Side-chain replacements in a minibinder against a RING-type domain-containing protein

The target is a RING-type domain-containing protein from Bacteroidota.

Target sequence: MLEIRPNCEHCNKDLPYNSEEAMICSFECTYCKECALELFENVCPSCSGNFIQRPIRPSFHLKKYPVSKERVFIPKNKNLTKQNTETYKNILPIKR

Starting binder sequence: SERHRLKKQLARYEMALDNLIQQSILLIIRLIREIIENKKEGSKEAKERAKELKIELRTVIRESIQDIREQKIRIRETKIKIRNV

This is the structural model for those sequences.
């Protein structure tokens, strides 16, 4: 089941279940749209894959299927992130 | 279930450690190669660039070691949580 995580791992911005700004990679690492698309240029700093917008779980499911409460805040190293972005940003995700 | 969530988090942290190590090695190798190339070129500008790159290399090594330690701690803590669920 997809985890709805509470925050951007890089900048700690809150990303509630109904946020349109939450981006996820294939391992469900979660970043805000600014970090994922502008800072990381669609290259996940954790896995090097692309991002997709997190789908919104309908609120009537949240009682039985709650969001995750675990707050992961791990700002990414600038030099390593820049290296990772430059390596992959011009390679289509399917070719990575 | 809490156990399933923790196992997914463990997998994310382990994948992130693997990628961190790989990207750190690639960056270190690239910096060393650039230092060698600038020393071979030998101009005043290239010698200054080599000095800047050596500083960057030392910073990258130190920060990578620290980041790897921190990630290993996260992995260990997550494994402990799984055992206690």
């Amino acid at each position: 089941m997809l985890e709805i995580r509470p925050n951007c791992e890089h900048c700690n911005k809150d990303l509630p279940y109904n946020s349109e700004e939450a981006m996820i990679c294939s391992f469900e690492c979660t970043y805000c749209k600014e970090c994922a698309l502008e800072l990381f240029e669609n290259v996940c700093p954790s896995c090097s894959g692309n991002f997709i917008q997190r789908p919104i779980r309908p609120s009537f499911h949240l009682k039985k299927y709650p969001v995750s409460k675990e707050r992961v805040f791990i700002p990414k190293n600038k030099n390593l992130t820049k290296q990772n972005t430059e390596t992959y940003k011009n390679i289509l995700p399917i070719k990575r | 279930s809490e156990r399933h969530r923790l196992k997914k988090q463990l997998a994310r942290y382990e994948m992130a450690l693997d990628n961190l190590i790989q990207q750190s090695i690639l960056l270190i190798i690239r910096l060393i190669r650039e230092i060698i190339e600038n020393k071979k070129e030998g101009s005043k500008e290239a010698k200054e660039r080599a000095k800047e790159l050596k500083i960057e290399l030392r910073t990258v090594i130190r920060e990578s070691i620290q980041d790897i330690r921190e990630q290993k701690i996260r992995i260990r803590e997550t494994k402990i949580k799984i055992r206690n669920v």

All structures and effects described here are computed, coming from comparisons of predicted complexes and not from measurements.

The first mutant carries Asn19Ser in the binder's first helix. The original asparagine rests against target Ser46 and forms hydrogen bonds with its backbone and with target Ser48. The mutant ranks better than the starting binder and becomes the best design so far. Serine keeps the Ser46 contacts but lets go of Ser48, while binder Gln23 gains a hydrogen bond to the backbone of target Pro45, binder Leu27 reaches target Leu80, and binder Arg5 meets target Glu3. The smaller side chain may let the helix settle more closely against the target.

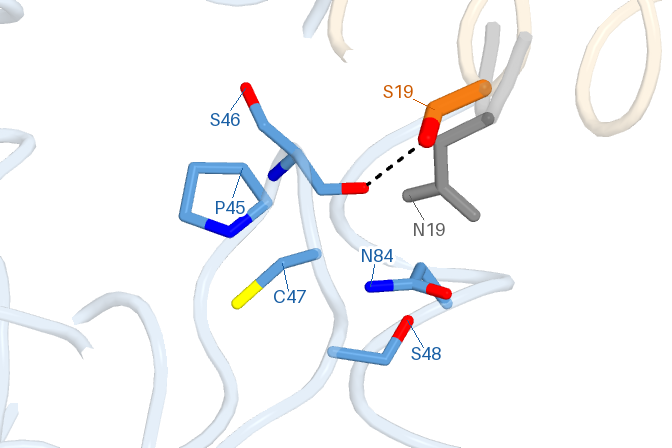
Asn19Ser, with the old side chain in gray, the new one in orange and target residues, including Ser46 and Ser48, in blue. In every panel, a dashed line is a polar contact in that particular model; only those that persist from model to model count as bonds in the text.

Lys8His/Gln23Val alters two polar residues of the same helix. Lys8 forms a salt bridge with target Glu28 and a hydrogen bond to the backbone of target Met1, and Gln23 lies against target Asn84 as well as bonding to Pro45. This mutant ranks far worse, and the prediction no longer places the binder reliably. Histidine is shorter than lysine and mostly uncharged, and the valine side chain cannot form hydrogen bonds, so either could be responsible.

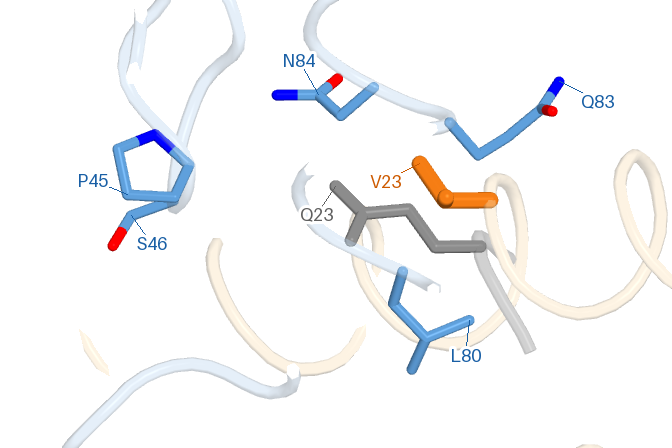
Gln23Val near target Pro45, Gln83 and Asn84.

In Ala16Phe/Ser24Thr, both original residues are peripheral, with Ala16 grazing target Ser46 and Ser24 grazing target Leu80. Predicted binding is essentially unchanged, and the pair is not kept. Phenylalanine leans on target Ser46 and Lys76, threonine remains marginal, and binder Ser19 no longer nestles against Ser46. The gain and the loss may cancel.

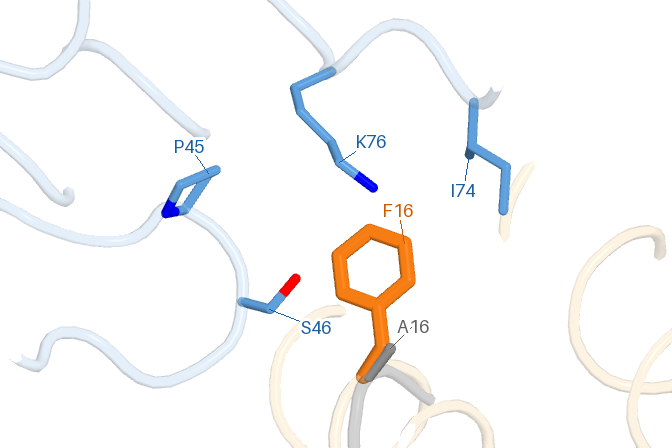
Ala16Phe near target Ser46 and Lys76.

Gln9Phe/Leu26Ile also changes residues in light contact, Gln9 with target Arg5, Glu70 and Val72, and Leu26 with target Gln83. The result is a much poorer predicted binder. Both new side chains pack more firmly on those same neighbors, but binder Arg12 shifts its salt bridge from target Glu3 to target Glu9, and binder Ser19 loses its packing on Ser46. An aromatic ring among charged groups may disturb their pairing, although the effect of the isoleucine cannot be separated.

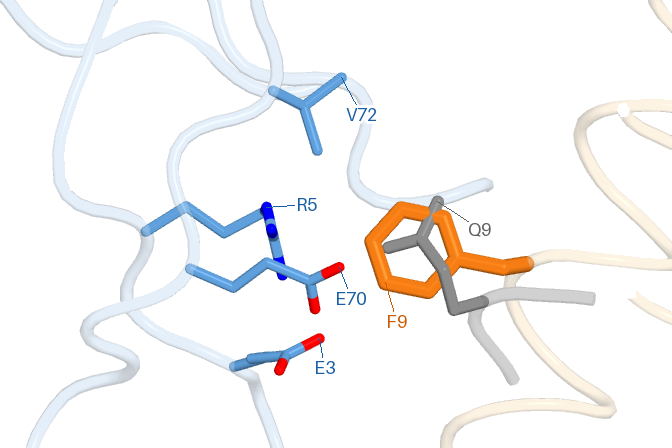
Gln9Phe among target Glu3, Arg5, Glu70 and Val72.

Leu27His/Glu63Asp involves both binder helices. Leu27 sits against target Asn79, Leu80 and Gln83, and Glu63, on the second helix, forms a hydrogen bond with target Asn77. The mutant scores far below the best design so far. Aspartate preserves that bond, whereas histidine retains only Gln83, and the packing of binder Arg5 and Ser19 also lapses. The likelier cause is that a flat, polar ring covers this part of the target helix less well than leucine.

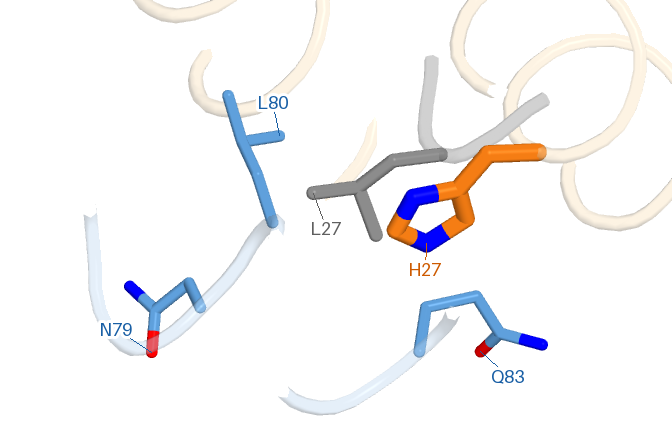
Leu27His beside target Asn79, Leu80 and Gln83.

Gln23Trp/Asp67Tyr places aromatic rings where Gln23 engages target Pro45 and Asn84 and where Asp67 only brushes target Asn77. Together they are predicted to impair binding severely. Tryptophan spreads over target Gln83, Asn84, Thr87 and Tyr88, and tyrosine lies on Asn77. However, the hydrogen bond to Pro45 disappears, as does one between binder Arg30 and target Gln83. The broader surface apparently does not make up for these polar contacts.

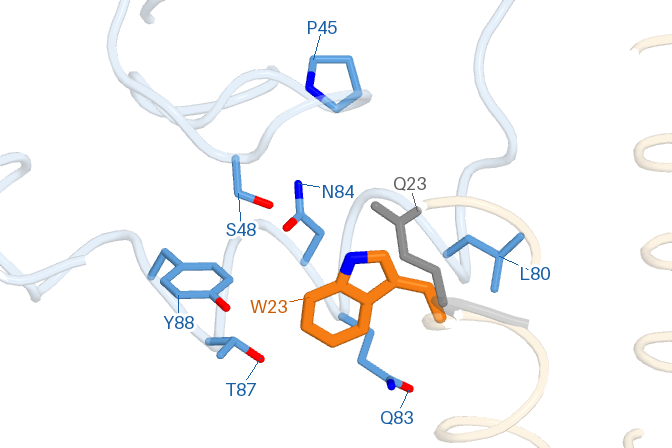
Gln23Trp near target Pro45, Gln83, Asn84, Thr87 and Tyr88.

Lys8Arg/Arg74Glu changes the lysine that holds target Met1 and Glu28, along with a second-helix arginine that rests on target Ile74. It ranks far worse, with no dependable binding arrangement. Position 8 keeps its charge but gains a bulkier end group, and position 74 reverses its charge. This pair alone does not show which matters.

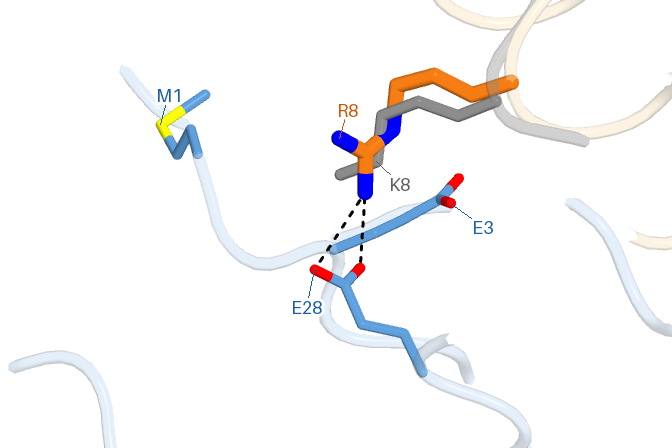
Lys8Arg near target Met1, Glu3 and Glu28.

The next mutant has Arg74Glu alone, replacing the arginine that lies on target Ile74. It is expected to be a much weaker binder. Glutamate makes no lasting contact with the target, and binder Arg5 and Ser19 lose packing, although the backbone of binder Gln23 gains a hydrogen bond to target Gln83. A shorter, acidic side chain seems unable to stand in for arginine. Since this replacement is so damaging alone, the preceding mutant says little about Lys8Arg.

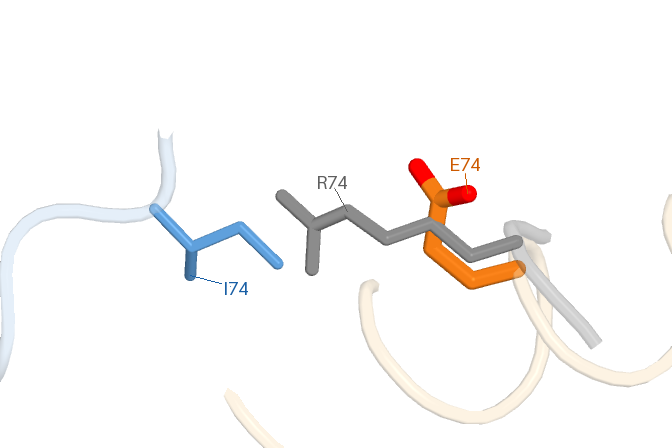
Arg74Glu beside target Ile74.

Arg5Phe/Arg12Trp exchanges two first-helix arginines for aromatic residues. Binder Arg5 touches target Glu3 and pairs with target Glu70, while binder Arg12 pairs with Glu3 and lies on target Phe27 and Arg5, despite the like charge of the latter. The mutant scores far below the best design so far, and its position on the target becomes uncertain. Neither ring can form a salt bridge, which probably leaves these acidic target residues without partners.

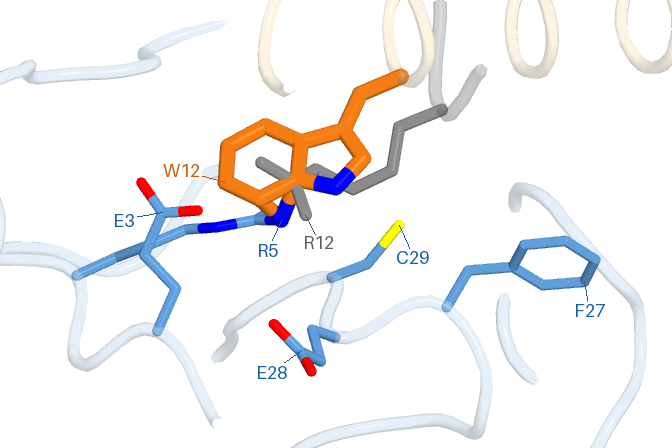
Arg12Trp near target Glu3, Arg5, Phe27 and Cys29.

Arg74Leu puts a purely hydrophobic residue in place of the arginine against target Ile74. It ranks worse, though by less than the glutamate mutant. Leucine still packs on Ile74, so the contacts do not explain the decline. The order of the variants suggests that nonpolar contact helps here and that the length or positive charge of arginine adds something further.

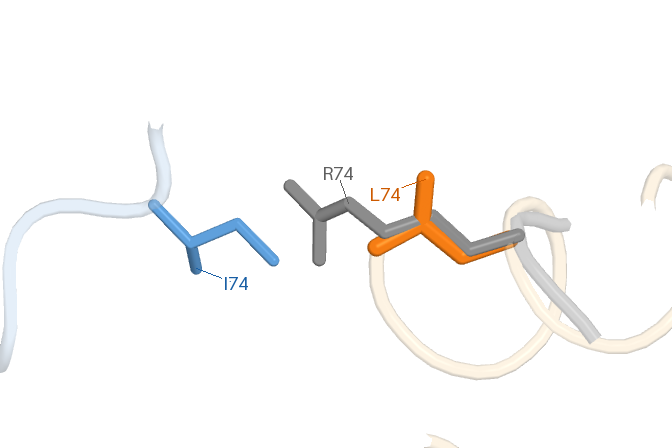
Arg74Leu beside target Ile74.

Arg12Asn changes only the arginine that pairs with target Glu3 and lies across target Arg5 and Phe27. This mutant is a poorer predicted binder. Asparagine forms a hydrogen bond to the Phe27 backbone and removes the close approach of like charges, but it gives up the salt bridge and the packing. Those interactions evidently outweigh any repulsion from target Arg5.

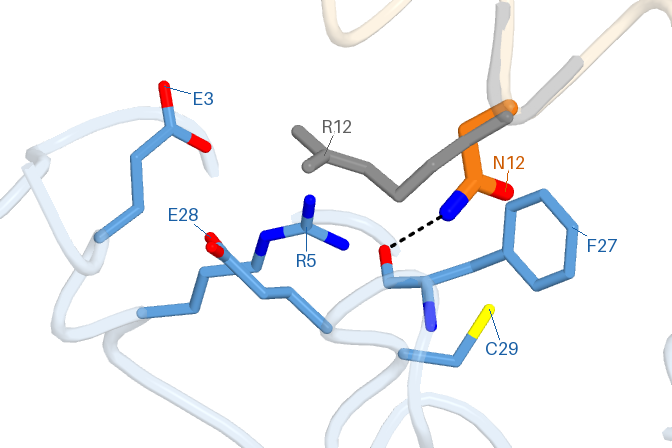
Arg12Asn near target Glu3, Arg5 and Phe27.

Lys8Glu/Leu20Tyr reverses the charge facing target Glu28 and Met1 and enlarges a leucine that only skims target Leu80. The pair is predicted to impair binding greatly, and no reliable complex emerges. Repulsion between the new glutamate and Glu28 is a plausible cause, but crowding by tyrosine cannot be excluded.

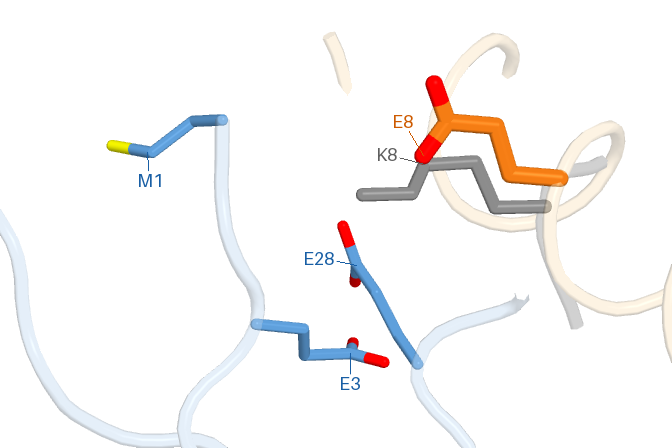
Lys8Glu near target Met1, Glu3 and Glu28.

Leu53Asp/Asp67Leu lies wholly in the second helix, where Leu53 has no persistent target contact and Asp67 is at the fringe of target Asn77. The mutant ranks better and is carried forward as the best design so far. Leu67 now packs against Asn77, while Asp53 stays clear of the target. The added packing is the more apparent explanation, though neither replacement is tested alone. Tyrosine at 67 also reached Asn77, but its pairing with Gln23Trp prevents a fair comparison.

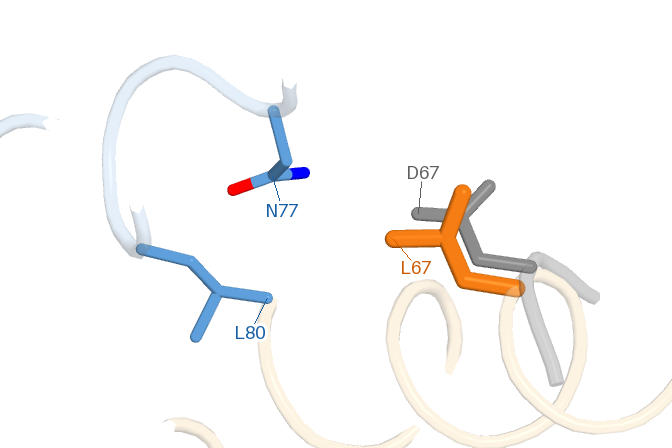
Asp67Leu near target Asn77 and Leu80.

Glu63Tyr replaces the glutamate that forms a hydrogen bond with target Asn77. The mutant is expected to be a weaker binder than the best design so far. Tyrosine bonds to both Asn77 and Asn79 of the target and packs against Asn77 and Leu80, so its contacts do not account for the result. The site may prefer an acidic or less bulky residue.

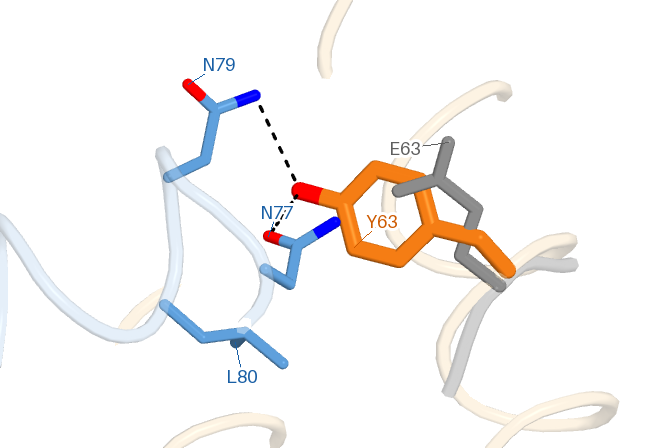
Glu63Tyr among target Asn77, Asn79 and Leu80.

Glu56Met/Glu63Asp shortens that same glutamate and replaces another that only just reaches target Asn79. This combination is predicted to improve binding and becomes the best design so far. Methionine settles against Asn79, while aspartate loses the hydrogen bond and hardly reaches Asn77. The flexible, nonpolar methionine may supply the gain, but it is not isolated. The result also suggests that Leu27His was the main liability in the earlier mutant containing Glu63Asp.

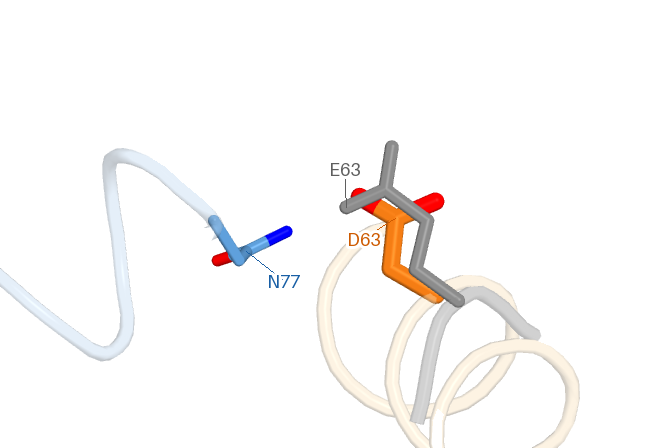
Glu63Asp near target Asn77.

Ile36Lys/Arg49Lys changes one residue in each helix, neither in sustained contact with the target. The mutant ranks about level with the best design so far and is not adopted. Both lysines also remain outside the interface, which probably explains their lack of effect.

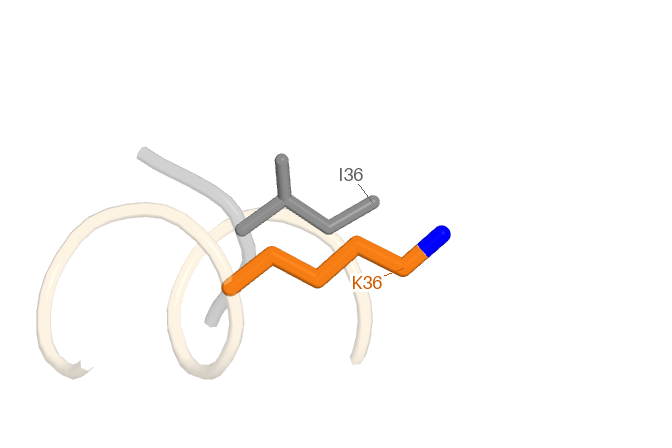
Ile36Lys, with no target residue close enough to be shown.

Ala50Val enlarges a second-helix residue that has no regular target partner. Predicted binding stays much the same, so alanine is retained. Valine does not engage the target either, and the extra bulk appears to be tolerated.

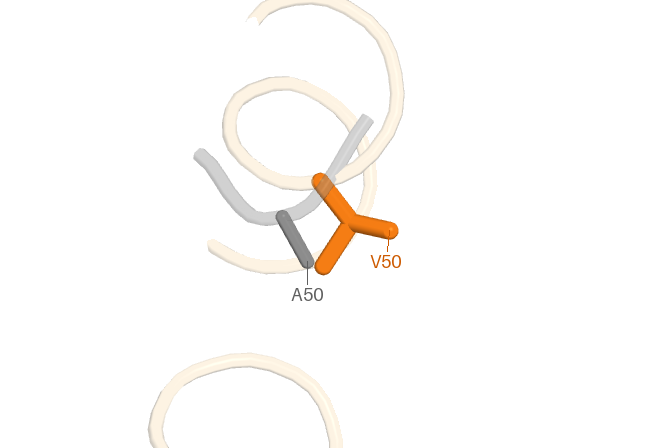
Ala50Val, with no target residue near enough to be drawn.

Met15Leu/Ser19Tyr alters the middle of the first helix, where Met15 lies on target Phe27, Ser46 and Cys47, and Ser19 bonds to the Ser46 backbone. It scores far below the best design so far. Leucine loses Ser46. Tyrosine packs against target Pro45, Ser46, Leu80 and Asn84 and bonds to the backbones of target Leu80 and Thr81, but no longer to that of Ser46. Binder Gln23 trades its Pro45 bond for contacts with Leu80 and Gln83. The ring may push the helix off this target loop, though leucine could share the responsibility.

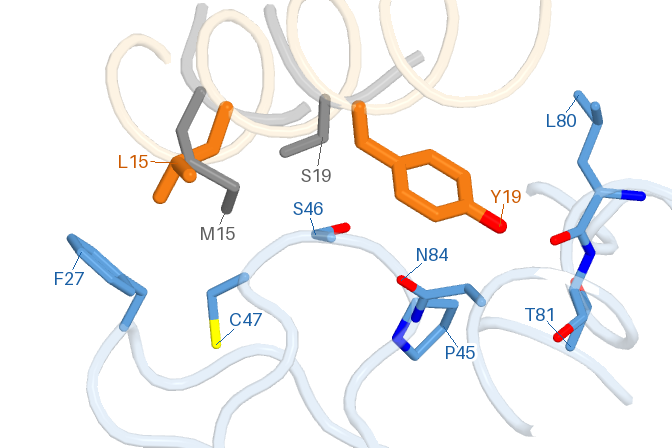
Met15Leu/Ser19Tyr near target Phe27, Pro45, Ser46, Cys47, Leu80 and Asn84.

The best design overall carries Asn19Ser/Leu53Asp/Glu56Met/Glu63Asp/Asp67Leu. It ranks far better than the starting binder, and its interface is predicted with confidence.

Final binder sequence: SERHRLKKQLARYEMALDSLIQQSILLIIRLIREIIENKKEGSKEAKERAKEDKIMLRTVIRDSIQLIREQKIRIRETKIKIRNV

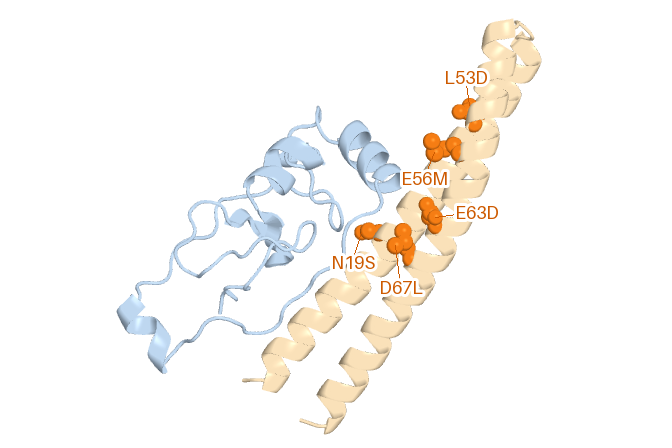
The final complex, with the target in pale blue, the binder in pale orange and side chains that differ from the start as orange spheres.

Against this target, the predictions favor long, basic side chains early in the first helix, with binder Arg5, Lys8 and Arg12 facing target Glu70, Glu28 and Glu3, respectively. Of these, only Arg12 is tested alone. Further along, they favor Met15 against target Phe27 and Cys47, a small polar residue at 19 beside target Ser46, and Gln23 bonding to the target Pro45 backbone. Binder Leu27 and Arg30 complete this face with nonpolar packing and a hydrogen bond on the target helix around Gln83.

On the second helix, the favored design has nonpolar, nonaromatic residues at 56 and 67 against target Asn79 and Asn77, an acidic residue at 63 and arginine at 74 against target Ile74. Binder positions 36, 49 and 50 appear tolerant. The predictions argue against removing the basic residues at the interface, and against tyrosine at 63 or mutants with large rings at 9, 19 or 23. Such rings add contacts yet accompany poorer predicted binding, often with the loss of an existing salt bridge or backbone hydrogen bond.